Engineer: The target is 3-oxoacyl-ACP synthase from Actinomycetes: MRLEGPAVFRWAAFKMGDVGRRAMDAAGVRPDQIDVFVPHQANSRINELLVKNLQLRPDAVVANDIEHTGNTSAASIPLAMAELLTTGAAKPGDLALLIGYGAGLSYAAQVVRMPKG

The starting nanobody, numbered sequentially along the chain, is: QVQLVESGGGLVQAGGSLRLSCAASRRDSNLNTMAWFRQAPGKEREFVAKINIGLGSTTYGDSVKGRFTISRDKGKNTVYLQMDSLKPEDTAVYYCAARTFSSPSTSAATFPYWGQGTQVTVSS

In silico complex, binder last:
């Protein structure tokens, strides 16, 4: 049985939500303090579900991870962050939740401050 | 690189209707939002409407709410601006814009990709 779209969305949202919550807990950050969300997925439906599931502010900036040609978010997350700073959608010091996908089919998350532009 | 191409501009009498189209390059774009802005001679560029490509949610500028409708061609990176009840004040160059991220901002600065613009002229 092939995976249907809704099932794939739920699985991804569950896995990314789990690591995102753990990263915020480890950083001592409440979800409503997050200004910028950079998820692995570019799909707007998954991202909207994640914003709700993580209890982020509705007006948080949500960047899309740039293209999936690689198997990792390592190259695309810095590019997404740079675009947000260049456009003024995010500012240095804004609190960002990053969720990446890497080798071994796993998600990793961290909370960082947006760097100086 | 994202390329945006507008079409559908022209001359129309007040009270009339016009439909603009904007096509974005396929496959290499990861667009979240497409928008319309306009600029009348001697004025600053004004936000008109935006649409989230994936979700379909829309936002309108106050001066066009109720008269203009932004829509998308699902499955394609093409958006439309249906302009009804046109007024001479709607005369402007209309620009298509796009970005890859979600934000509540309607500032032109948050849109890195722009079309060349199409002229809309509304005569009295």
């Amino acid at each position: 049985m092939r995976l249907e779209g809704p099932a794939v969305f739920r699985w991804a949202a569950f896995k990314m939500g789990d690591v995102g919550r753990r990263a915020m807990d480890a950083a001592g950050v409440r979800p409503d303090q997050i200004d910028v969300f950079v998820p692995h997925q570019a799909n707007s439906r998954i991202n909207e579900l994640l914003v709700k599931n993580l209890q982020l502010r509705p007006d948080a900036v949500v960047a899309n991870d740039i293209e999936h040609t690689g198997n990792t978010s390592a190259a695309s997350i810095p590019l997404a962050m740079a675009e947000l700073l260049t456009t003024g959608a995010a500012k240095p010091g804004d609190l960002a939740l990053l969720i990446g996908y890497g080798a071994g089919l796993s998600y990793a998350a961290q909370v960082v401050r947006m760097p100086k532009g | 690189q994202v390329q945006l191409v507008e079409s559908g501009g022209g001359l129309v009498q007040a009270g009339g209707s016009l439909r603009l189209s904007c096509a974005a390059s396929r496959r290499d774009s990861n667009l979240n939002t497409m928008a319309w802005f306009r600029q009348a001679p001697g004025k600053e560029r004004e936000f008109v409407a935006k649409i989230n490509i994936g979700l379909g949610s829309t936002t309108y500028g106050d001066s066009v709410k109720g008269r203009f409708t932004i829509s998308r061609d699902k499955g394609k990176n093409t958006v439309y601006l249906q302009m009804d009840s046109l007024k001479p004040e709607d005369t402007a160059v209309y620009y298509c814009a796009a970005r890859t991220f979600s934000s509540p901002s309607t500032s032109a600065a948050t849109f890195p990709y722009w079309g060349q613009g199409t002229q809309v002229t509304v005569s009295s």

Analyst: None of these binders has been made or tested, so all structures and binding effects here are computed.

Engineer: The first trial is A109L, in the binder's CDR3. The alanine only grazes the target's T87. What does leucine do there?

Analyst: Predicted affinity falls sharply, and the nanobody no longer has a reliable placement on the target. So light a contact explains little, though there may be no room for a long, branched side chain. The starting design remains the baseline.

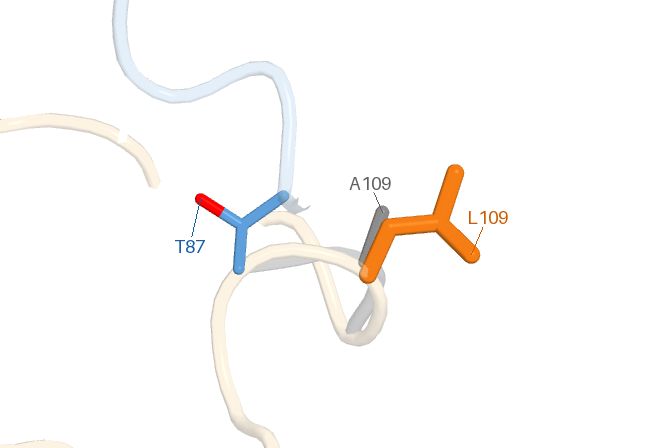
A109L beside the target's T87, with the old side chain in gray, the new one in orange and target residues in blue. Only one of the repeated predictions is pictured each time, with dashes for its possible hydrogen bonds; some don't hold up in repeat predictions, and the text doesn't count them.

Engineer: Next is F101W+S102T, both in CDR3. F101 nestles among the target's A63, E83, L84, T87 and A89, while S102 lies against its V62 and shares a backbone-to-backbone hydrogen bond with it.

Analyst: The predicted effect is strongly negative, with no dependable model of the complex. Tryptophan could be too big for the space around F101, or threonine could disturb the backbone pairing. This trial cannot separate the two, and both are dropped.

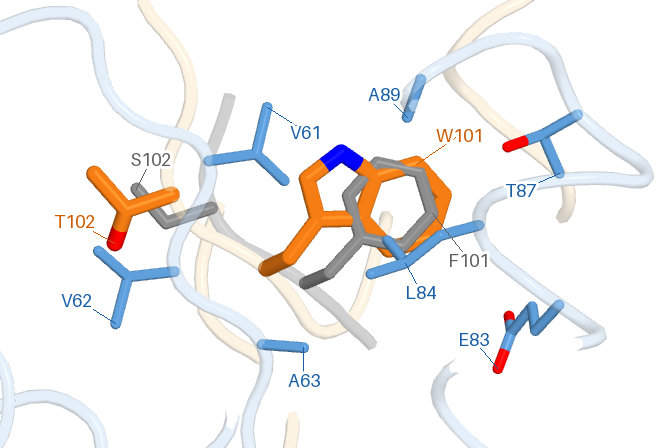
F101W+S102T with the target's V61, V62, A63, E83, L84, T87 and A89.

Engineer: What about N52D+F101L? N52, in CDR2, just brushes the target's S44, and F101 again gives up its ring.

Analyst: This pair is predicted to weaken binding greatly, and the binder's position becomes uncertain. Leucine is hydrophobic but lacks the broad, flat face of phenylalanine. Aspartate brings a negative charge toward a helix that already carries the target's E48. Either could be responsible.

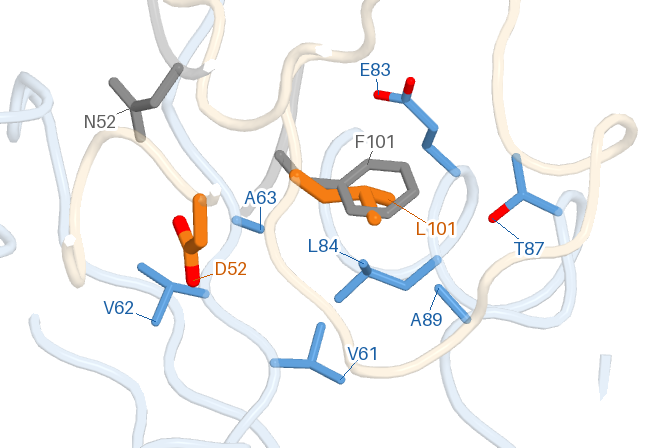
N52D+F101L with the target's V61, V62, A63, E83, L84, T87 and A89.

Engineer: And S102T alone, at the serine whose backbone pairs with the target's V62?

Analyst: Predicted affinity is far lower, and no convincing complex emerges. Threonine adds just a methyl group, but it branches right beside the main chain, which probably crowds the pairing with V62. Since this swap is so damaging alone, the earlier F101W+S102T result says little about tryptophan.

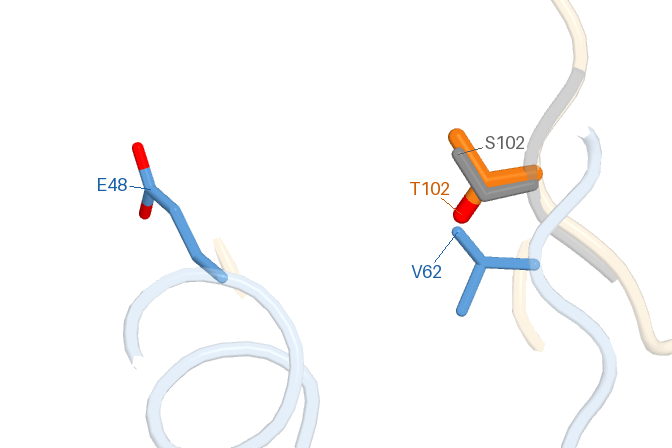
S102T with the target's E48 and V62.

Engineer: Then comes F101Y by itself. It adds a hydroxyl to the ring held between the target's A63 and its stretch from E83 to A89.

Analyst: The predicted effect is large and negative, leaving no trustworthy bound arrangement. I infer a snug, mostly nonpolar pocket, where a hydroxyl would either collide with the wall or be buried without a hydrogen-bond partner. The baseline keeps phenylalanine.

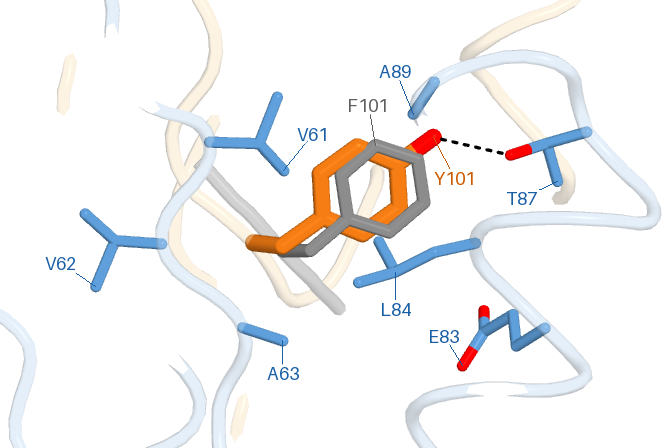
F101Y with the target's V61, V62, A63, E83, L84, T87 and A89.

Engineer: One position earlier in CDR3, what does T100R do? The threonine has a backbone hydrogen bond to the target's N64 and another hydrogen bond to its E83.

Analyst: Predicted affinity rises, and T100R joins the baseline. The bond to E83 goes, but R100 keeps a backbone bond to N64 and adds a backbone-to-backbone one with the same residue. The binder's P112 also comes to rest against the target's T87. The gain may reflect a better-seated loop, and a positive side chain plausibly suits a surface bearing the acidic E67 and E83.

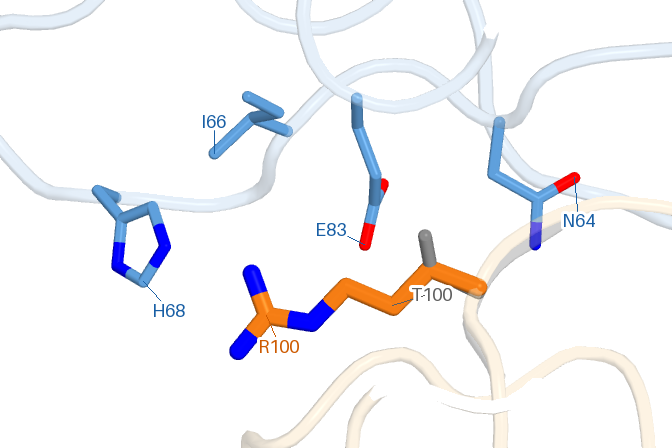
T100R with the target's N64, I66, H68 and E83.

Engineer: Now N30V+S103W. N30, in CDR1, hydrogen-bonds to the backbone of the target's D65. S103, in CDR3, has only a glancing contact with its V61.

Analyst: Together they are predicted to weaken binding, and the docking becomes unreliable. Valine cannot make the asparagine's side-chain hydrogen bond, and tryptophan puts a great deal of bulk next to the segment that pairs with V62. Neither can be singled out, and neither is kept.

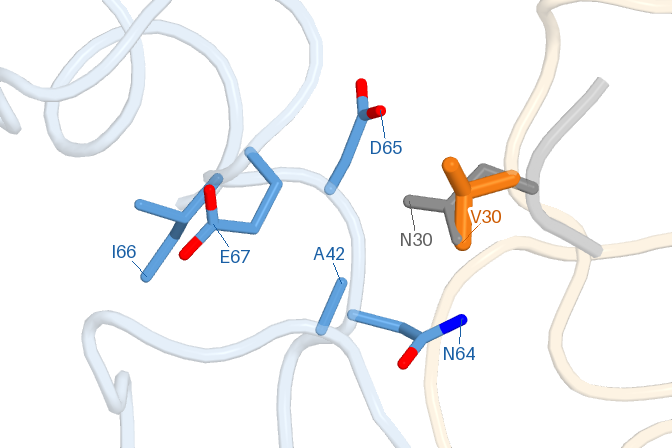
N30V with the target's A42, N64, D65, I66 and E67.

Engineer: How does N30Y fare, replacing that same partner of the target's D65 with an aromatic residue?

Analyst: Here predicted affinity is higher, so the baseline now carries T100R+N30Y. Y30 lies against the target's I66 and E67 in place of the bond to D65, while R100 loses its backbone-to-backbone bond with N64. The asparagine's hydrogen bond is evidently dispensable. The new packing may help, but so might simply freeing CDR1 from its old arrangement.

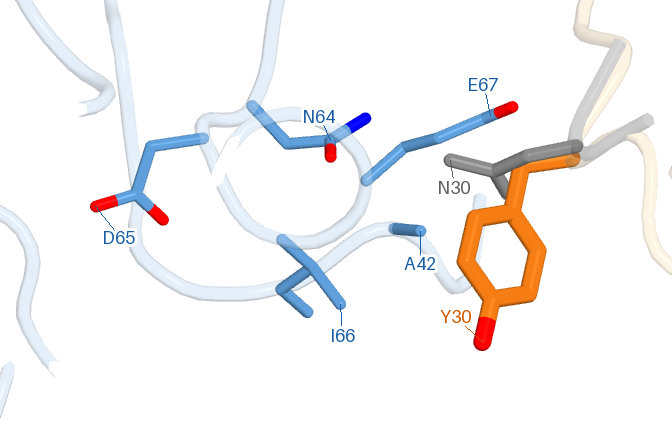
N30Y with the target's A42, N64, D65, I66 and E67.

Engineer: Take S29R+L55F. S29, in CDR1, has no lasting contact with the target. L55, in CDR2, leans on the target helix at S44, R45 and E48.

Analyst: Predicted affinity drops steeply, and the model cannot settle on a binding mode. A rigid ring may fit that helix face less well than leucine, or arginine may disrupt CDR1. With both changed, the cause stays open and the baseline stands.

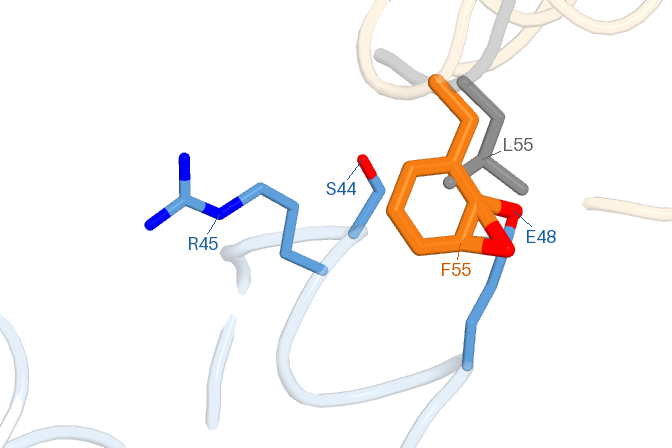
L55F with the target's S44, R45 and E48.

Engineer: What happens with P112K? That CDR3 proline sits against the target's T87.

Analyst: The predicted effect is negative. Lysine loses the T87 contact and only skims the target's E83, forming no salt bridge. Proline probably offers both a compact nonpolar surface and a restraint on the loop, and merely placing a positive charge near a glutamate does not replace them. Proline stays.

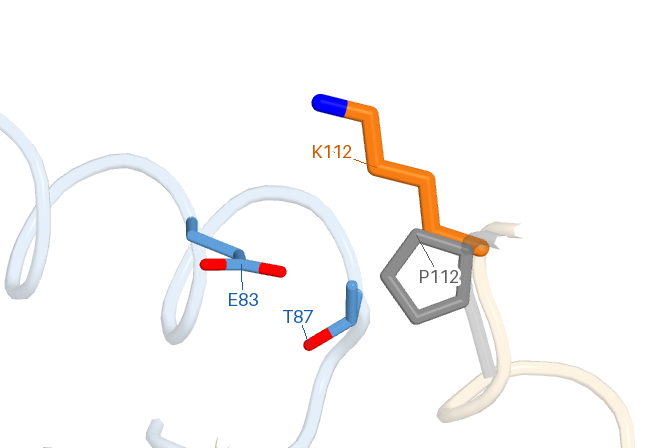
P112K with the target's E83 and T87.

Engineer: L55T+F101A shrinks two binder residues, the leucine on the target's S44, R45 and E48 and the phenylalanine in the pocket by its L84.

Analyst: Predicted affinity is much lower, with no credible placement for the binder. Alanine would leave the pocket largely empty, and threonine offers the helix less nonpolar surface. Both losses are plausible, but their shares are unknown.

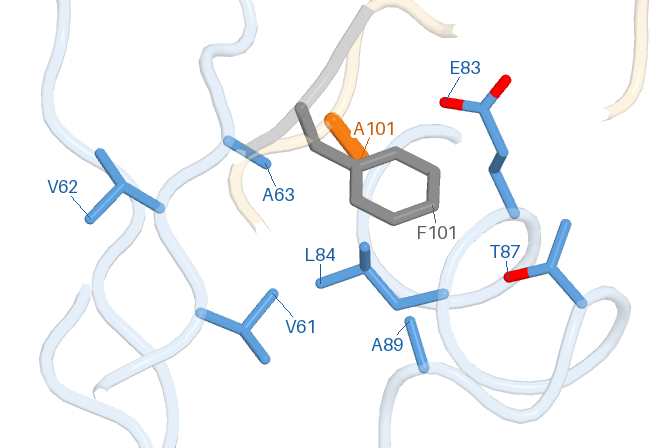
F101A overlaid on the baseline's pose, with the target's V61, V62, A63, E83, L84, T87 and A89.

Engineer: And F101V alone, putting a small hydrophobic side chain where the ring meets the target's A63, E83, L84, T87 and A89?

Analyst: That is predicted to weaken binding severely, and the complex is again poorly defined. Valine is probably too short to span the pocket. Taken with F101Y, this suggests that size and shape matter here as well as hydrophobicity.

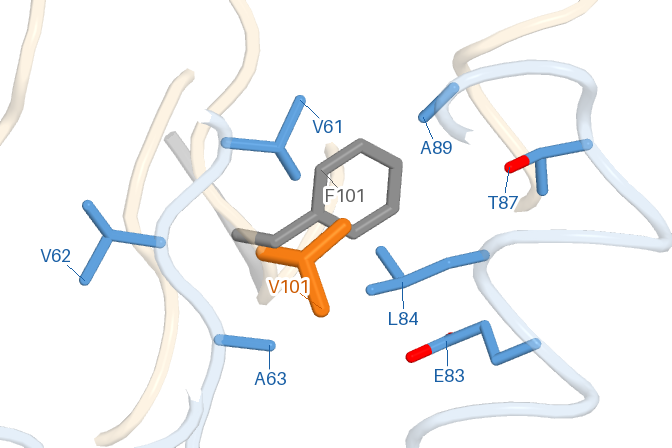
F101V overlaid on the baseline's pose, with the target's V61, V62, A63, E83, L84, T87 and A89.

Engineer: F101Y+Y113W puts tyrosine in that pocket on the current baseline. It also enlarges the CDR3 residue Y113, which makes faint contact with the target's E83.

Analyst: Predicted affinity falls a long way, and no bound geometry can be trusted. This matches F101Y alone, so the added hydroxyl could account for it all. Y113W offers no rescue, though its own effect is unknown.

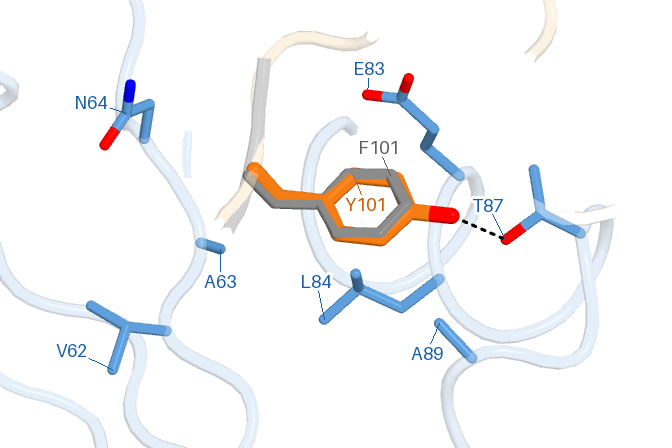
F101Y with the target's V62, A63, N64, E83, L84, T87 and A89.

Engineer: Next, S102Q+A109P. S102 makes the backbone pairing with the target's V62, and A109 lightly touches its T87.

Analyst: The pair is predicted to strengthen binding, and both swaps enter the baseline. Q102 keeps the backbone bond to V62 and P109 still only grazes T87, so the contacts don't explain the gain. Unlike threonine, glutamine has no branch beside the main chain, and proline may stiffen CDR3 without leucine's reach. Those are inferences, and neither swap can take the credit alone.

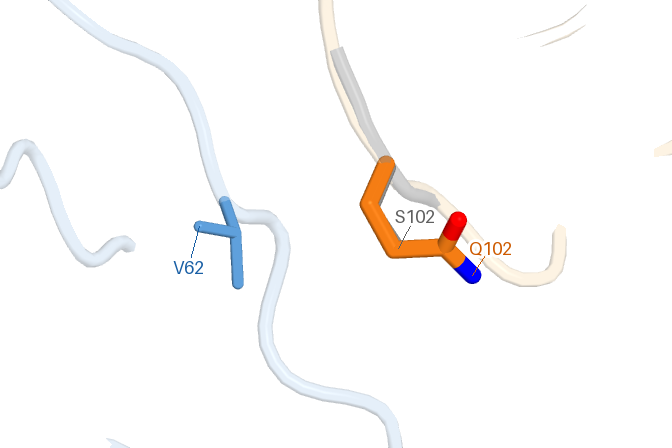
S102Q with the target's V62.

Engineer: What about L55G, which removes the side chain resting on the target's S44, R45 and E48?

Analyst: Predicted affinity is lower. G55 makes a backbone hydrogen bond to E48, and the binder's framework R72 no longer sits close to the like-charged R45 of the target. Both look helpful, yet they apparently fail to make up for the lost packing and glycine's extra flexibility. Leucine is retained.

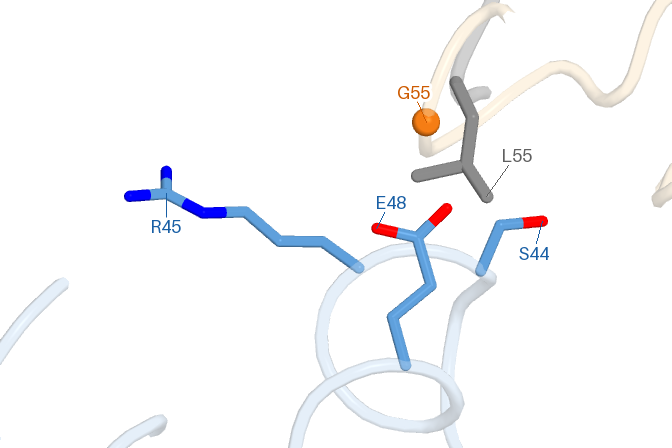
L55G with the target's S44, R45 and E48.

Engineer: Back in CDR1 there is Y30S. In the current baseline, the tyrosine lies against the target's A42 and E67.

Analyst: Predicted affinity is essentially unchanged, and the baseline keeps Y30. Serine makes only marginal contact with E67, so the ring's packing seems to contribute little in this design. The earlier gain from N30Y may have owed more to removing asparagine, although the baseline has changed since then.

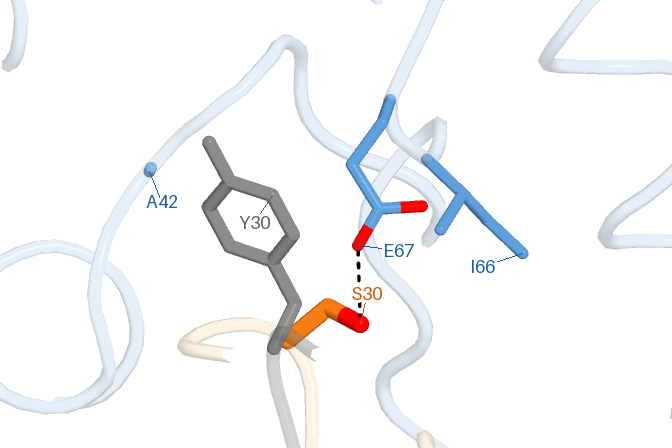
Y30S with the target's A42, I66 and E67.

Engineer: Then Q102S+T110I, both in CDR3. Q102 pairs its backbone with the target's V62, and T110 rests against its A89.

Analyst: The predicted effect is heavily negative. S102 keeps the V62 bond, I110 reaches the target's T87 as well as A89, and the binder's Y113 gains a hydrogen bond to E83. These added contacts don't account for the decline. Glutamine may matter alongside P109, or isoleucine may strain the loop, but the trial isolates neither, and both swaps are dropped.

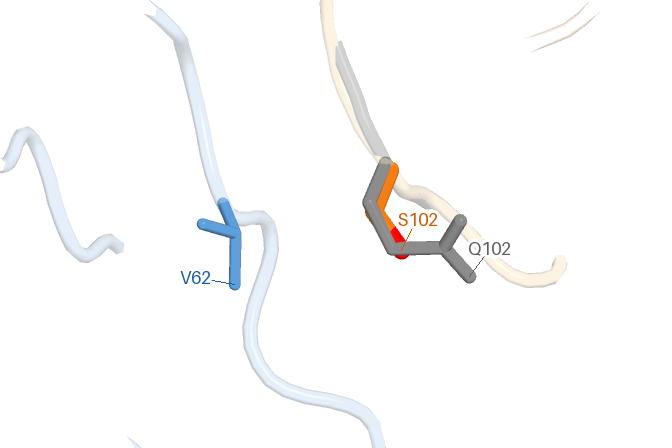
Q102S with the target's V62.

Engineer: Which design is best overall?

Analyst: The one carrying N30Y+T100R+S102Q+A109P. Its predicted affinity is far higher than the starting design's, though the modelled interface is only moderately certain. Its sequence is: QVQLVESGGGLVQAGGSLRLSCAASRRDSYLNTMAWFRQAPGKEREFVAKINIGLGSTTYGDSVKGRFTISRDKGKNTVYLQMDSLKPEDTAVYYCAARRFQSPSTSAPTFPYWGQGTQVTVSS

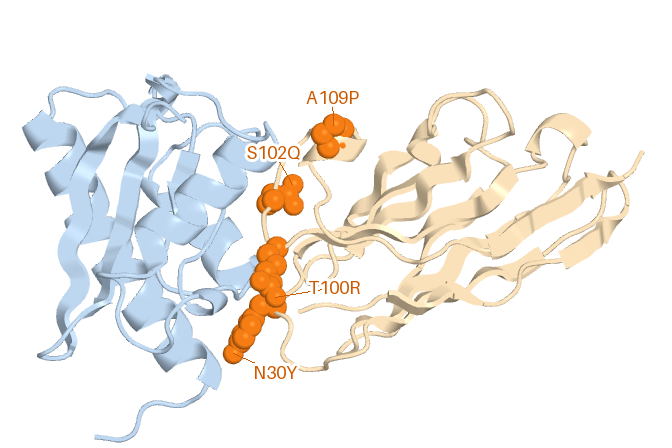
The whole final complex, with the target in pale blue, the binder in pale orange and the side chains that differ from the start as orange spheres.

Engineer: So what does this target want from a binder?

Analyst: The predictions favor an interface carried mainly by CDR3, with phenylalanine at binder position 101 filling the pocket formed by the target's A63, E83, L84, T87 and A89. Beside it they favor arginine at 100, which in the final model lies along the target's E67 and forms a salt bridge with it. Position 102 should preserve the backbone pairing with the target's V62, and glutamine there does best in combination with proline at 109.

Around that core, the binder's P112 meets the target's T87, T110 meets A89, and P104 meets D59, though P104 was never varied. In CDR2, the predictions favor leucine at 55 against the target's S44, R45 and E48. Position 30 in CDR1 is more forgiving, accepting tyrosine or serine.

They argue against adding a hydroxyl to F101 or shrinking it to valine, and against threonine at 102, leucine at 109, lysine at 112 and glycine at 55. Throughout, they favor keeping the close fit of CDR3, and extra contacts alone are no guarantee of higher predicted affinity.